Nanobody variants against a nuclear transport factor 2 family protein

The target is a bacterial nuclear transport factor 2 family protein.

Target sequence: MGAEENKRIAIETWSAMGKGQLDAAMANMSDNVSWLVPGTIPGVSGVKRGKEEIRKFMSGIGQVFPEGLQSEVRKSYVDGDTVILELVNRGKVANGKFYENDYCFVFEFEAGKIRRIREYVDTQKAKEILFS

Starting nanobody sequence: EVQVVESGGGLVQPGGSLRLSCAASGFTLDSDRISVGWYRQAPGNQHERVAIIIIFDRAFYPDSVKGRFTISRDNAKNTGYLQMNSLKSEDTAVYYCAARDGWNRRDTYWGQGTQVTVSS

Predicted structure:
């Protein structure tokens, strides 16, 4: 059940987050989950540890994208307990601009729960939209 | 029970100033979660968003009011504000406050509106 089920969970979790269905998304995460966004974007970059910090982070994203984010998975990969998603996120930003960006998400699973998330994105584009 | 109420509207001459307030009750204007927006509608027109304040107190304005309007909030008073300076006759409208949950978009609370009239 492992690898294909982990892939399904990752895709469903991300879809739920984009739709603002936080309880559904968080149910698939371990209590000690971490979410890394590399870089130096204030309020975005760094590691969020545990469900409370992730909830705060996602609530902030919801303020930036008040109508949500629509995700399109372009490719998915599985290697053991690791799922990688290449996807595009699209949404209307609170500043009135339209955001579209390419992402690579790495999900590491433990016992069918998401244990670690690493988020890679064009940070130049993200910073430009968030701070304009 | 859960609501926002605008105040501070009125009649003002061109070039004048007004400060609108948006007092929340029944919930907390938590800047980590809740965004506050100001909208206006003149007769026969669609709603126009004139200001929004989001997480980290970042604020955004359309060109029509940029440099003249300033949105803010005071979490201790559970109140958002819109400072309107250098008012023009074109700013005449009913102004509405909206508080929106950044996580659950169904929880958007609109006020009843406050009239702003700019005339000589």
């Amino acid at each position: 059940m492992g690898a294909e089920e982990n892939k399904r969970i990752a895709i469903e979790t991300w879809s739920a987050m984009g739709k603002g269905q936080l309880d559904a998304a968080m149910a698939n995460m371990s209590d000690n989950v971490s979410w890394l966004v590399p870089g130096t974007i204030p309020g975005v970059s760094g590691v969020k540890r545990g469900k409370e910090e992730i909830r705060k982070f996602m609530s902030g994203i919801g303020q930036v994208f008040p109508e949500g984010l629509q995700s399109e998975v372009r490719k998915s990969y599985v290697d053991g307990d690791t799922v990688i998603l290449e996807l595009v996120n699209r949404g209307k930003v609170a500043n009135g601009k339209f955001y579209e960006n390419d992402y690579c998400f790495v999900f590491e699973f433990e016992a069918g729960k998401i244990r670690r998330i690493r988020e890679y994105v064009d940070t130049q584009k993200a910073k430009e939209i968030l701070f304009s | 029970e859960v609501q926002v109420v605008e105040s501070g509207g009125g009649l003002v001459q061109p070039g004048g100033s007004l400060r609108l307030s948006c007092a929340a009750s029944g919930f907390t204007l938590d800047s980590d979660r809740i965004s506050v927006g100001w909208y206006r509608q003149a007769p026969g027109n669609q709603h126009e968003r004139v200001a929004i304040i989001i997480i980290f107190d970042r604020a955004f304005y359309p060109d029509s009011v940029k440099g003249r309007f300033t949105i803010s909030r005071d979490n201790a008073k559970n109140t958002g504000y819109l400072q309107m300076n250098s008012l023009k006759s074109e700013d005449t409208a009913v102004y509405y406050c909206a508080a929106r949950d950044g996580w659950n978009r169904r929880d958007t609370y609109w006020g009843q509106g406050t009239q702003v009239t700019v005339s000589s």

All structures and outcomes here are computed predictions, untested by experiment.

Q: What happens when the binder goes from F to Y at position 60, in CDR2?

A: The variant ranks lower, so the starting design remains the baseline. F60 rests against target N95, whereas the tyrosine variant cannot be placed reliably on the target. The edit adds only a hydroxyl, and the contacts do not explain its cost.

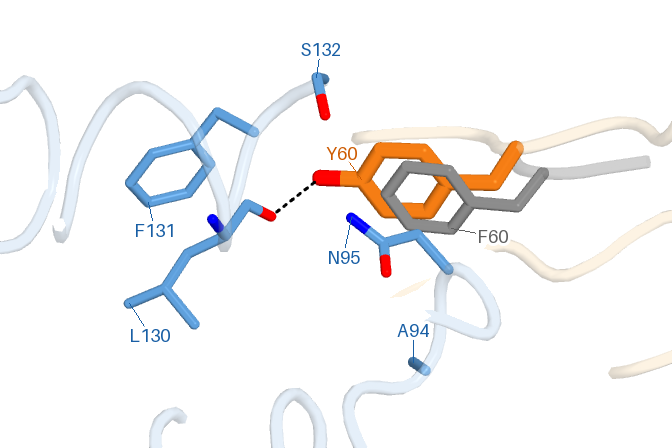
F to Y at position 60, with the old side chain in gray, the new in orange, and target A94, N95, L130, F131 and S132 in blue. Only one of the repeated predictions is pictured each time, with dashes for its possible hydrogen bonds; the text goes by what most predictions agree on, which may be fewer bonds.

Q: How does R to E at position 33, in CDR1, fare?

A: It is predicted to be strongly deleterious. R33 only grazes target S59 and Q63, yet reversing its charge leaves the binder without a dependable pose. Such light contacts do not account for so large a drop.

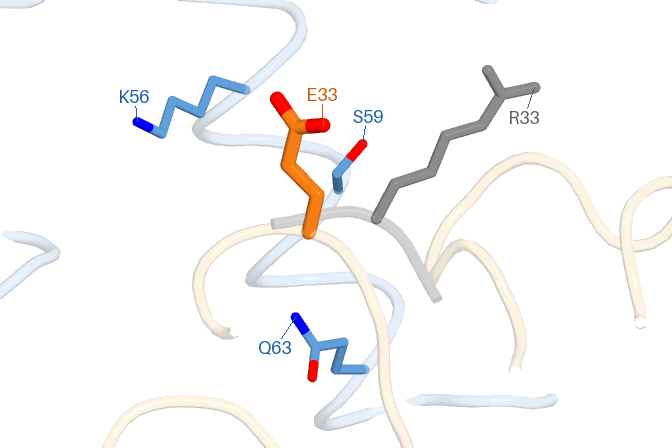
R to E at position 33, beside target K56, S59 and Q63.

Q: What about D to Y at position 32, in CDR1, with F to T at position 60?

A: The pair ranks far lower. In the baseline, the backbone of D32 hydrogen-bonds to target Q63 and F60 meets target N95, but the variant's placement is uncertain. Added bulk or lost charge at 32 could be responsible, as could the missing ring at 60.

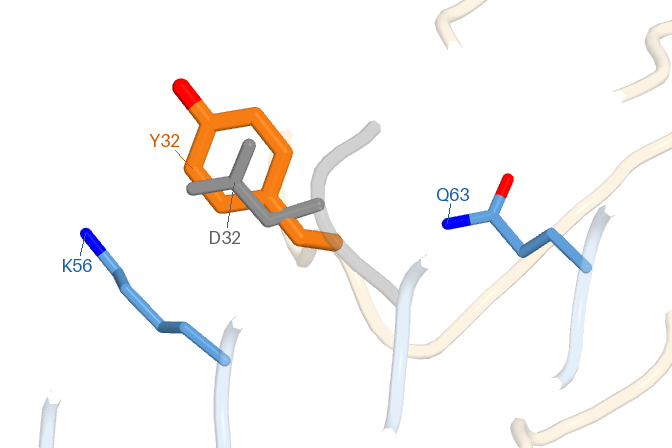
D to Y at position 32, laid onto the earlier design's pose near target K56 and Q63.

Q: What follows from F to Y at position 60 together with W to G at position 103, in CDR3?

A: This round is predicted to improve binding, and both edits enter the baseline. Y60 keeps the contact with target N95. Where W103 leans on target L22, G103 only brushes target G20, L22 and S59, and binder R58 loses a hydrogen bond to the backbone of target L130.

Since the tyrosine alone ranks lower, the glycine appears to supply the benefit. Trading a bulky indole for a flexible backbone may let CDR3 settle more easily against the target.

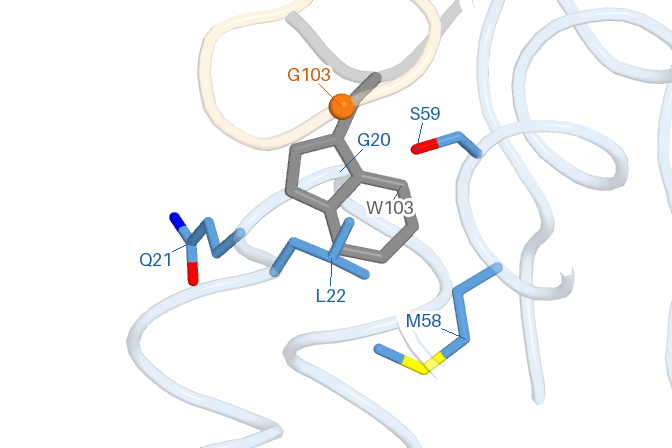
W to G at position 103, with target G20, Q21, L22, M58 and S59.

Q: How does the design respond to R to K at position 100 and G to A at position 102, both in CDR3?

A: It ranks lower. R100 lies against target P66, while K100 finds no lasting partner. A102 presses on target G62 and Q63, which the glycine only skims, and binder Y60 and R106 gain hydrogen bonds to the target backbone at L130 and P66, respectively. Losing the arginine's reach or the glycine's flexibility may outweigh these gains.

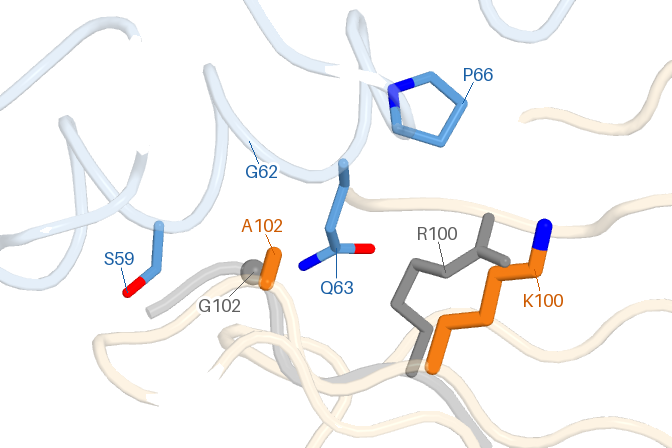
G to A at position 102 and R to K at position 100, with target S59, G62, Q63 and P66.

Q: And S to E at position 31, in CDR1, with G to D at position 102?

A: These edits are predicted to impair binding. Position 31 keeps its backbone hydrogen bond to target Q63, D102 sits against target G62 and Q63, and the backbone of binder G103 gains a hydrogen bond to target R55. The contacts show no clear cause. Both rounds that replace G102 rank lower, hinting that the loop prefers glycine, though neither isolates it.

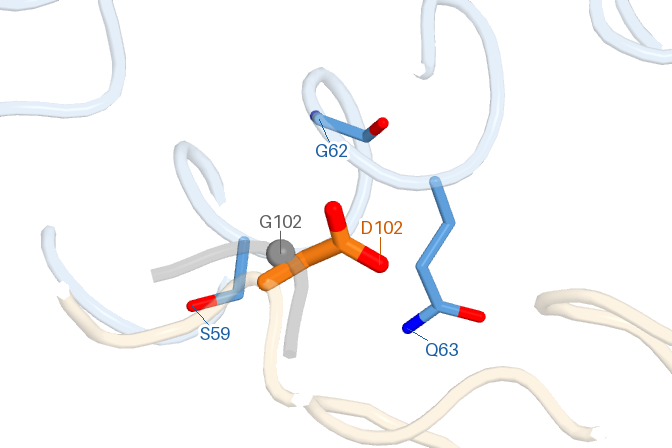
G to D at position 102, next to target S59, G62 and Q63.

Q: What is the effect of I to S at position 54, in CDR2, with R to S at position 106, in CDR3?

A: The variant ranks far below the baseline and has no reliable pose. I54 nestles against target Q63, V64 and A94, while R106 has no persistent contact. A small polar serine would plausibly cover that largely nonpolar patch poorly, although the edit at 106 may contribute.

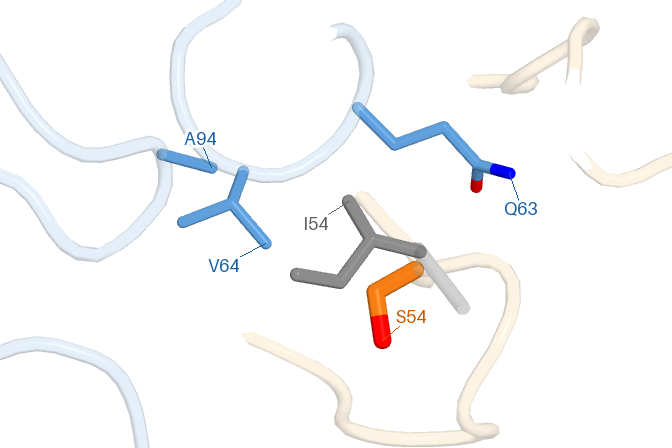
I to S at position 54, laid onto the earlier design's pose with target Q63, V64 and A94.

Q: What comes of I to L at position 54 with R to K at position 105, in CDR3?

A: A large loss of binding is predicted. In the baseline, I54 fills its patch and R105 just reaches target G20, but the variant cannot be positioned with confidence. Both edits conserve chemical character, so side-chain shape may matter, perhaps the branching of isoleucine close to the backbone.

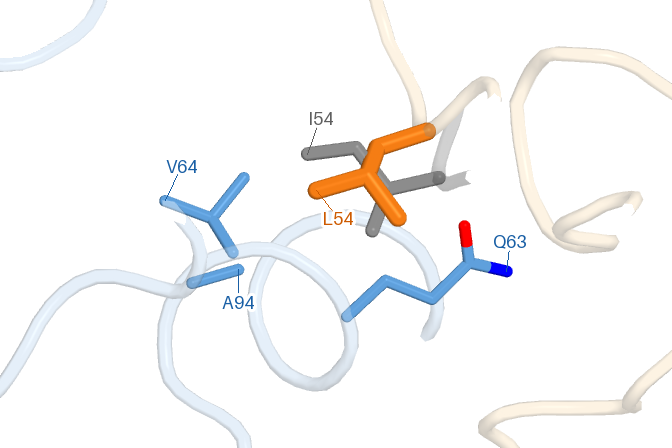
I to L at position 54, beside target Q63, V64 and A94.

Q: Where does Y to N at position 60, with R to D at position 106, rank?

A: It ranks far lower, and its modelled placement is doubtful. Asparagine removes the ring that lies on target N95, and aspartate reverses a charge with no stable target partner. Either change could be the cause.

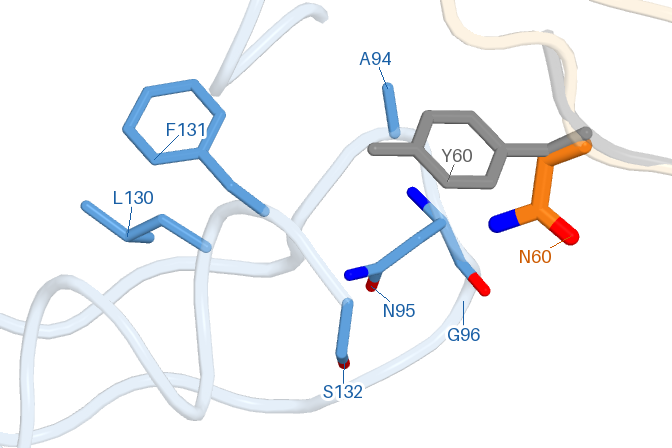
Y to N at position 60, laid onto the earlier design's pose near target A94, N95, L130 and F131.

Q: How about Y to T at position 60 with N to L at position 104, in CDR3?

A: This pair is also predicted to be strongly deleterious, with no trustworthy pose. N104 lightly touches target G20 and D23, and leucine cannot offer its side-chain hydrogen bonds. Every variant lacking a ring at 60 falls sharply, which suggests the ring matters, though each carries a second edit.

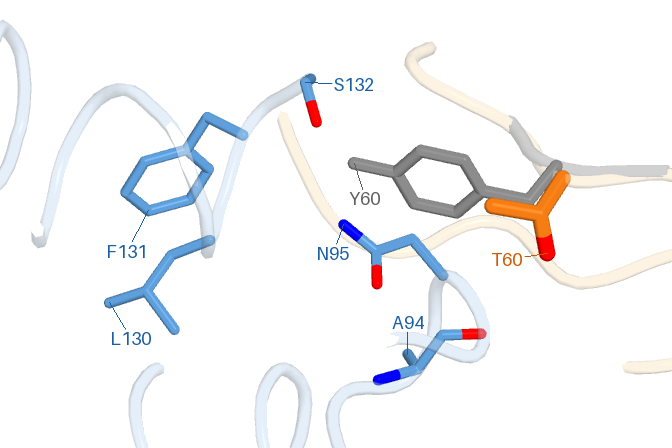
Y to T at position 60, laid onto the earlier design's pose near target A94, N95, L130 and F131.

Q: What do I to T at position 34 and S to H at position 35, both in CDR1, do?

A: They are predicted to impair binding severely. S35 sits against target Q63 and I34 grazes it, while the variant's contacts are uncertain. Histidine may crowd the glutamine, or threonine may weaken the loop's hydrophobic support.

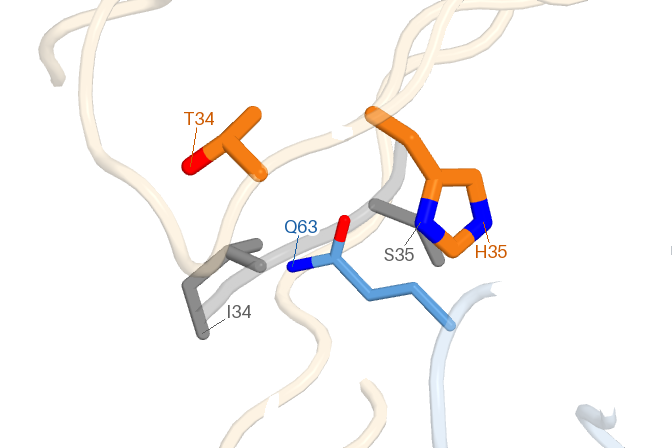
S to H at position 35 and I to T at position 34, with target Q63.

Q: What happens with S to P at position 31 and I to N at position 55, in CDR2?

A: The pair ranks higher and becomes the baseline. Both positions keep their backbone hydrogen bonds to target Q63, while position 55 gives up its contact with target G60. Proline may stiffen CDR1 in a useful shape, or asparagine may suit a partly exposed site, but neither edit can be credited alone.

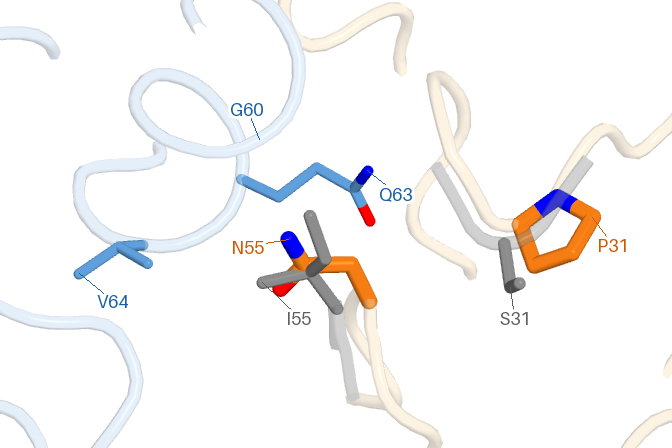
I to N at position 55 and S to P at position 31, with target G60, Q63 and V64.

Q: How does R to E at position 33 fare on this baseline?

A: It is predicted to be roughly neutral and is not carried forward. E33 rests on target S59, which the arginine only skims, and binder N104 gains a hydrogen bond to the backbone of target D23. The same edit ranks far lower on the starting design, so its effect evidently depends on the surrounding sequence.

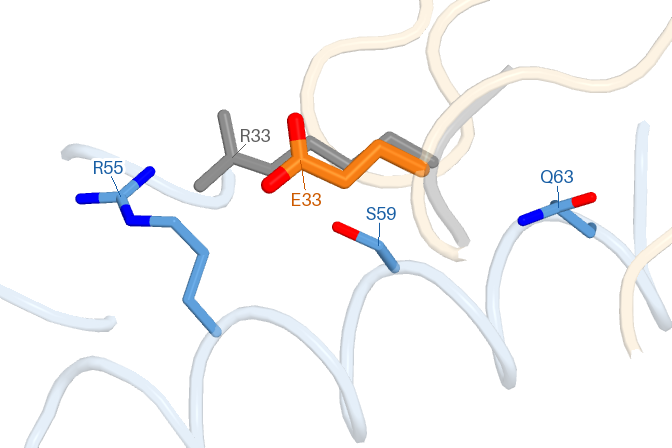
R to E at position 33, beside target R55, S59 and Q63.

Q: What about N to I at position 55 with R to L at position 58, in CDR2?

A: The result ranks far lower. I55 regains its contact with target G60, and L58 meets target F131 as the arginine does. Binder Y60 gains a hydrogen bond to the backbone of target L130, but binder G103 loses its backbone pairing with target L22. That loss may matter, as may making two polar positions hydrophobic.

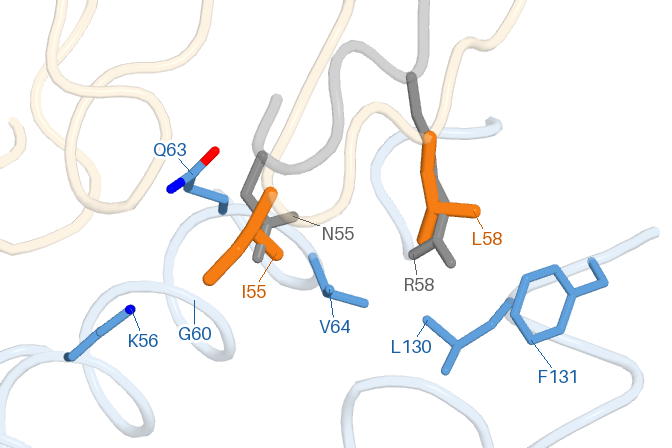
N to I at position 55 and R to L at position 58, with target G60, Q63, L130 and F131.

Q: What does R to F at position 105 do?

A: It is predicted to be beneficial and joins the baseline. Before the edit, R105 hydrogen-bonds to the backbone of target K19 and lies against target E67. F105 keeps the backbone pairing with target G20 and spreads across target K19, G20, G62, P66 and G68. Glycines and proline plausibly offer a shallow surface that suits a flat ring.

Binder N104 also gains hydrogen bonds to the backbone and side chain of target D23, while binder D32 loses a salt bridge to target K56.

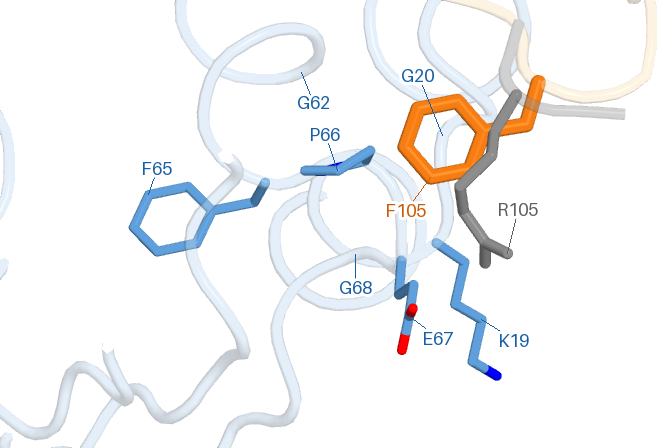
R to F at position 105, among target K19, G20, G62, F65, P66, E67 and G68.

Q: And R to G at position 58?

A: The edit is predicted to impair binding greatly. R58 lies against target F131, whereas glycine holds no lasting contact, and binder I54 slips off target A94. Binder D32 regains its salt bridge to target K56 and binder N55 leans on target Q63, without making up the loss. The long arginine probably braces this edge of the interface.

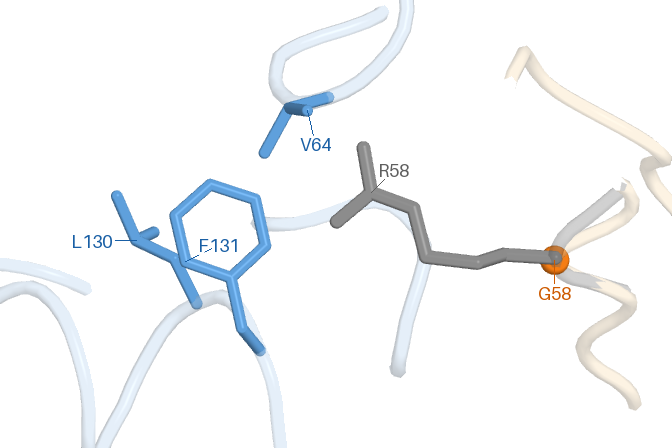
R to G at position 58, near target V64, L130 and F131.

The best design overall carries P31, N55, Y60, G103 and F105. It ranks far higher than the start, and its interface is predicted with confidence.

Final sequence: EVQVVESGGGLVQPGGSLRLSCAASGFTLDPDRISVGWYRQAPGNQHERVAIIINFDRAYYPDSVKGRFTISRDNAKNTGYLQMNSLKSEDTAVYYCAARDGGNFRDTYWGQGTQVTVSS

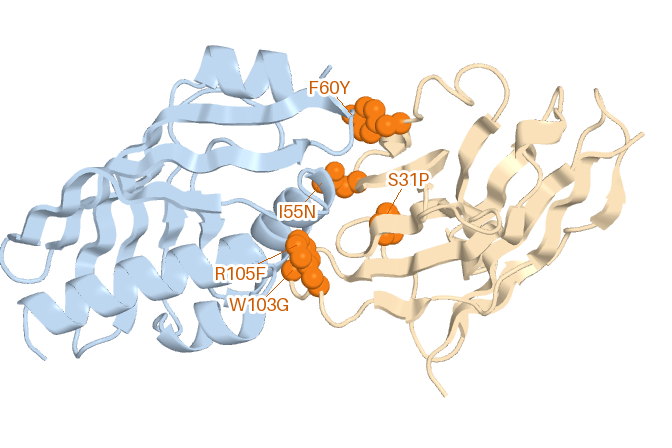
The whole final complex, with the target in pale blue, the binder in pale orange, and side chains that differ from the start as orange spheres.

The predictions favor a binder that surrounds target Q63 with backbone hydrogen bonds from positions 31, 32 and 55, with proline at 31 and asparagine at 55 preferred as a pair and a small serine at 35. In CDR2 they favor isoleucine at 54 against target V64 and A94, arginine at 58 along target F131, and an aromatic ring at 60 on target N95. Binder R49 and R100 add hydrogen bonds to the target backbone at A94 and P66, respectively.

In CDR3 they favor glycines at 102 and 103, a polar asparagine at 104 facing target D23, and phenylalanine at 105 over the target's glycine-rich surface. They argue against tryptophan at 103 and removing the side chain at 58. Less certainly, because the evidence comes from paired edits, they also argue against replacing I54, enlarging position 35 or 102, and losing the ring at 60.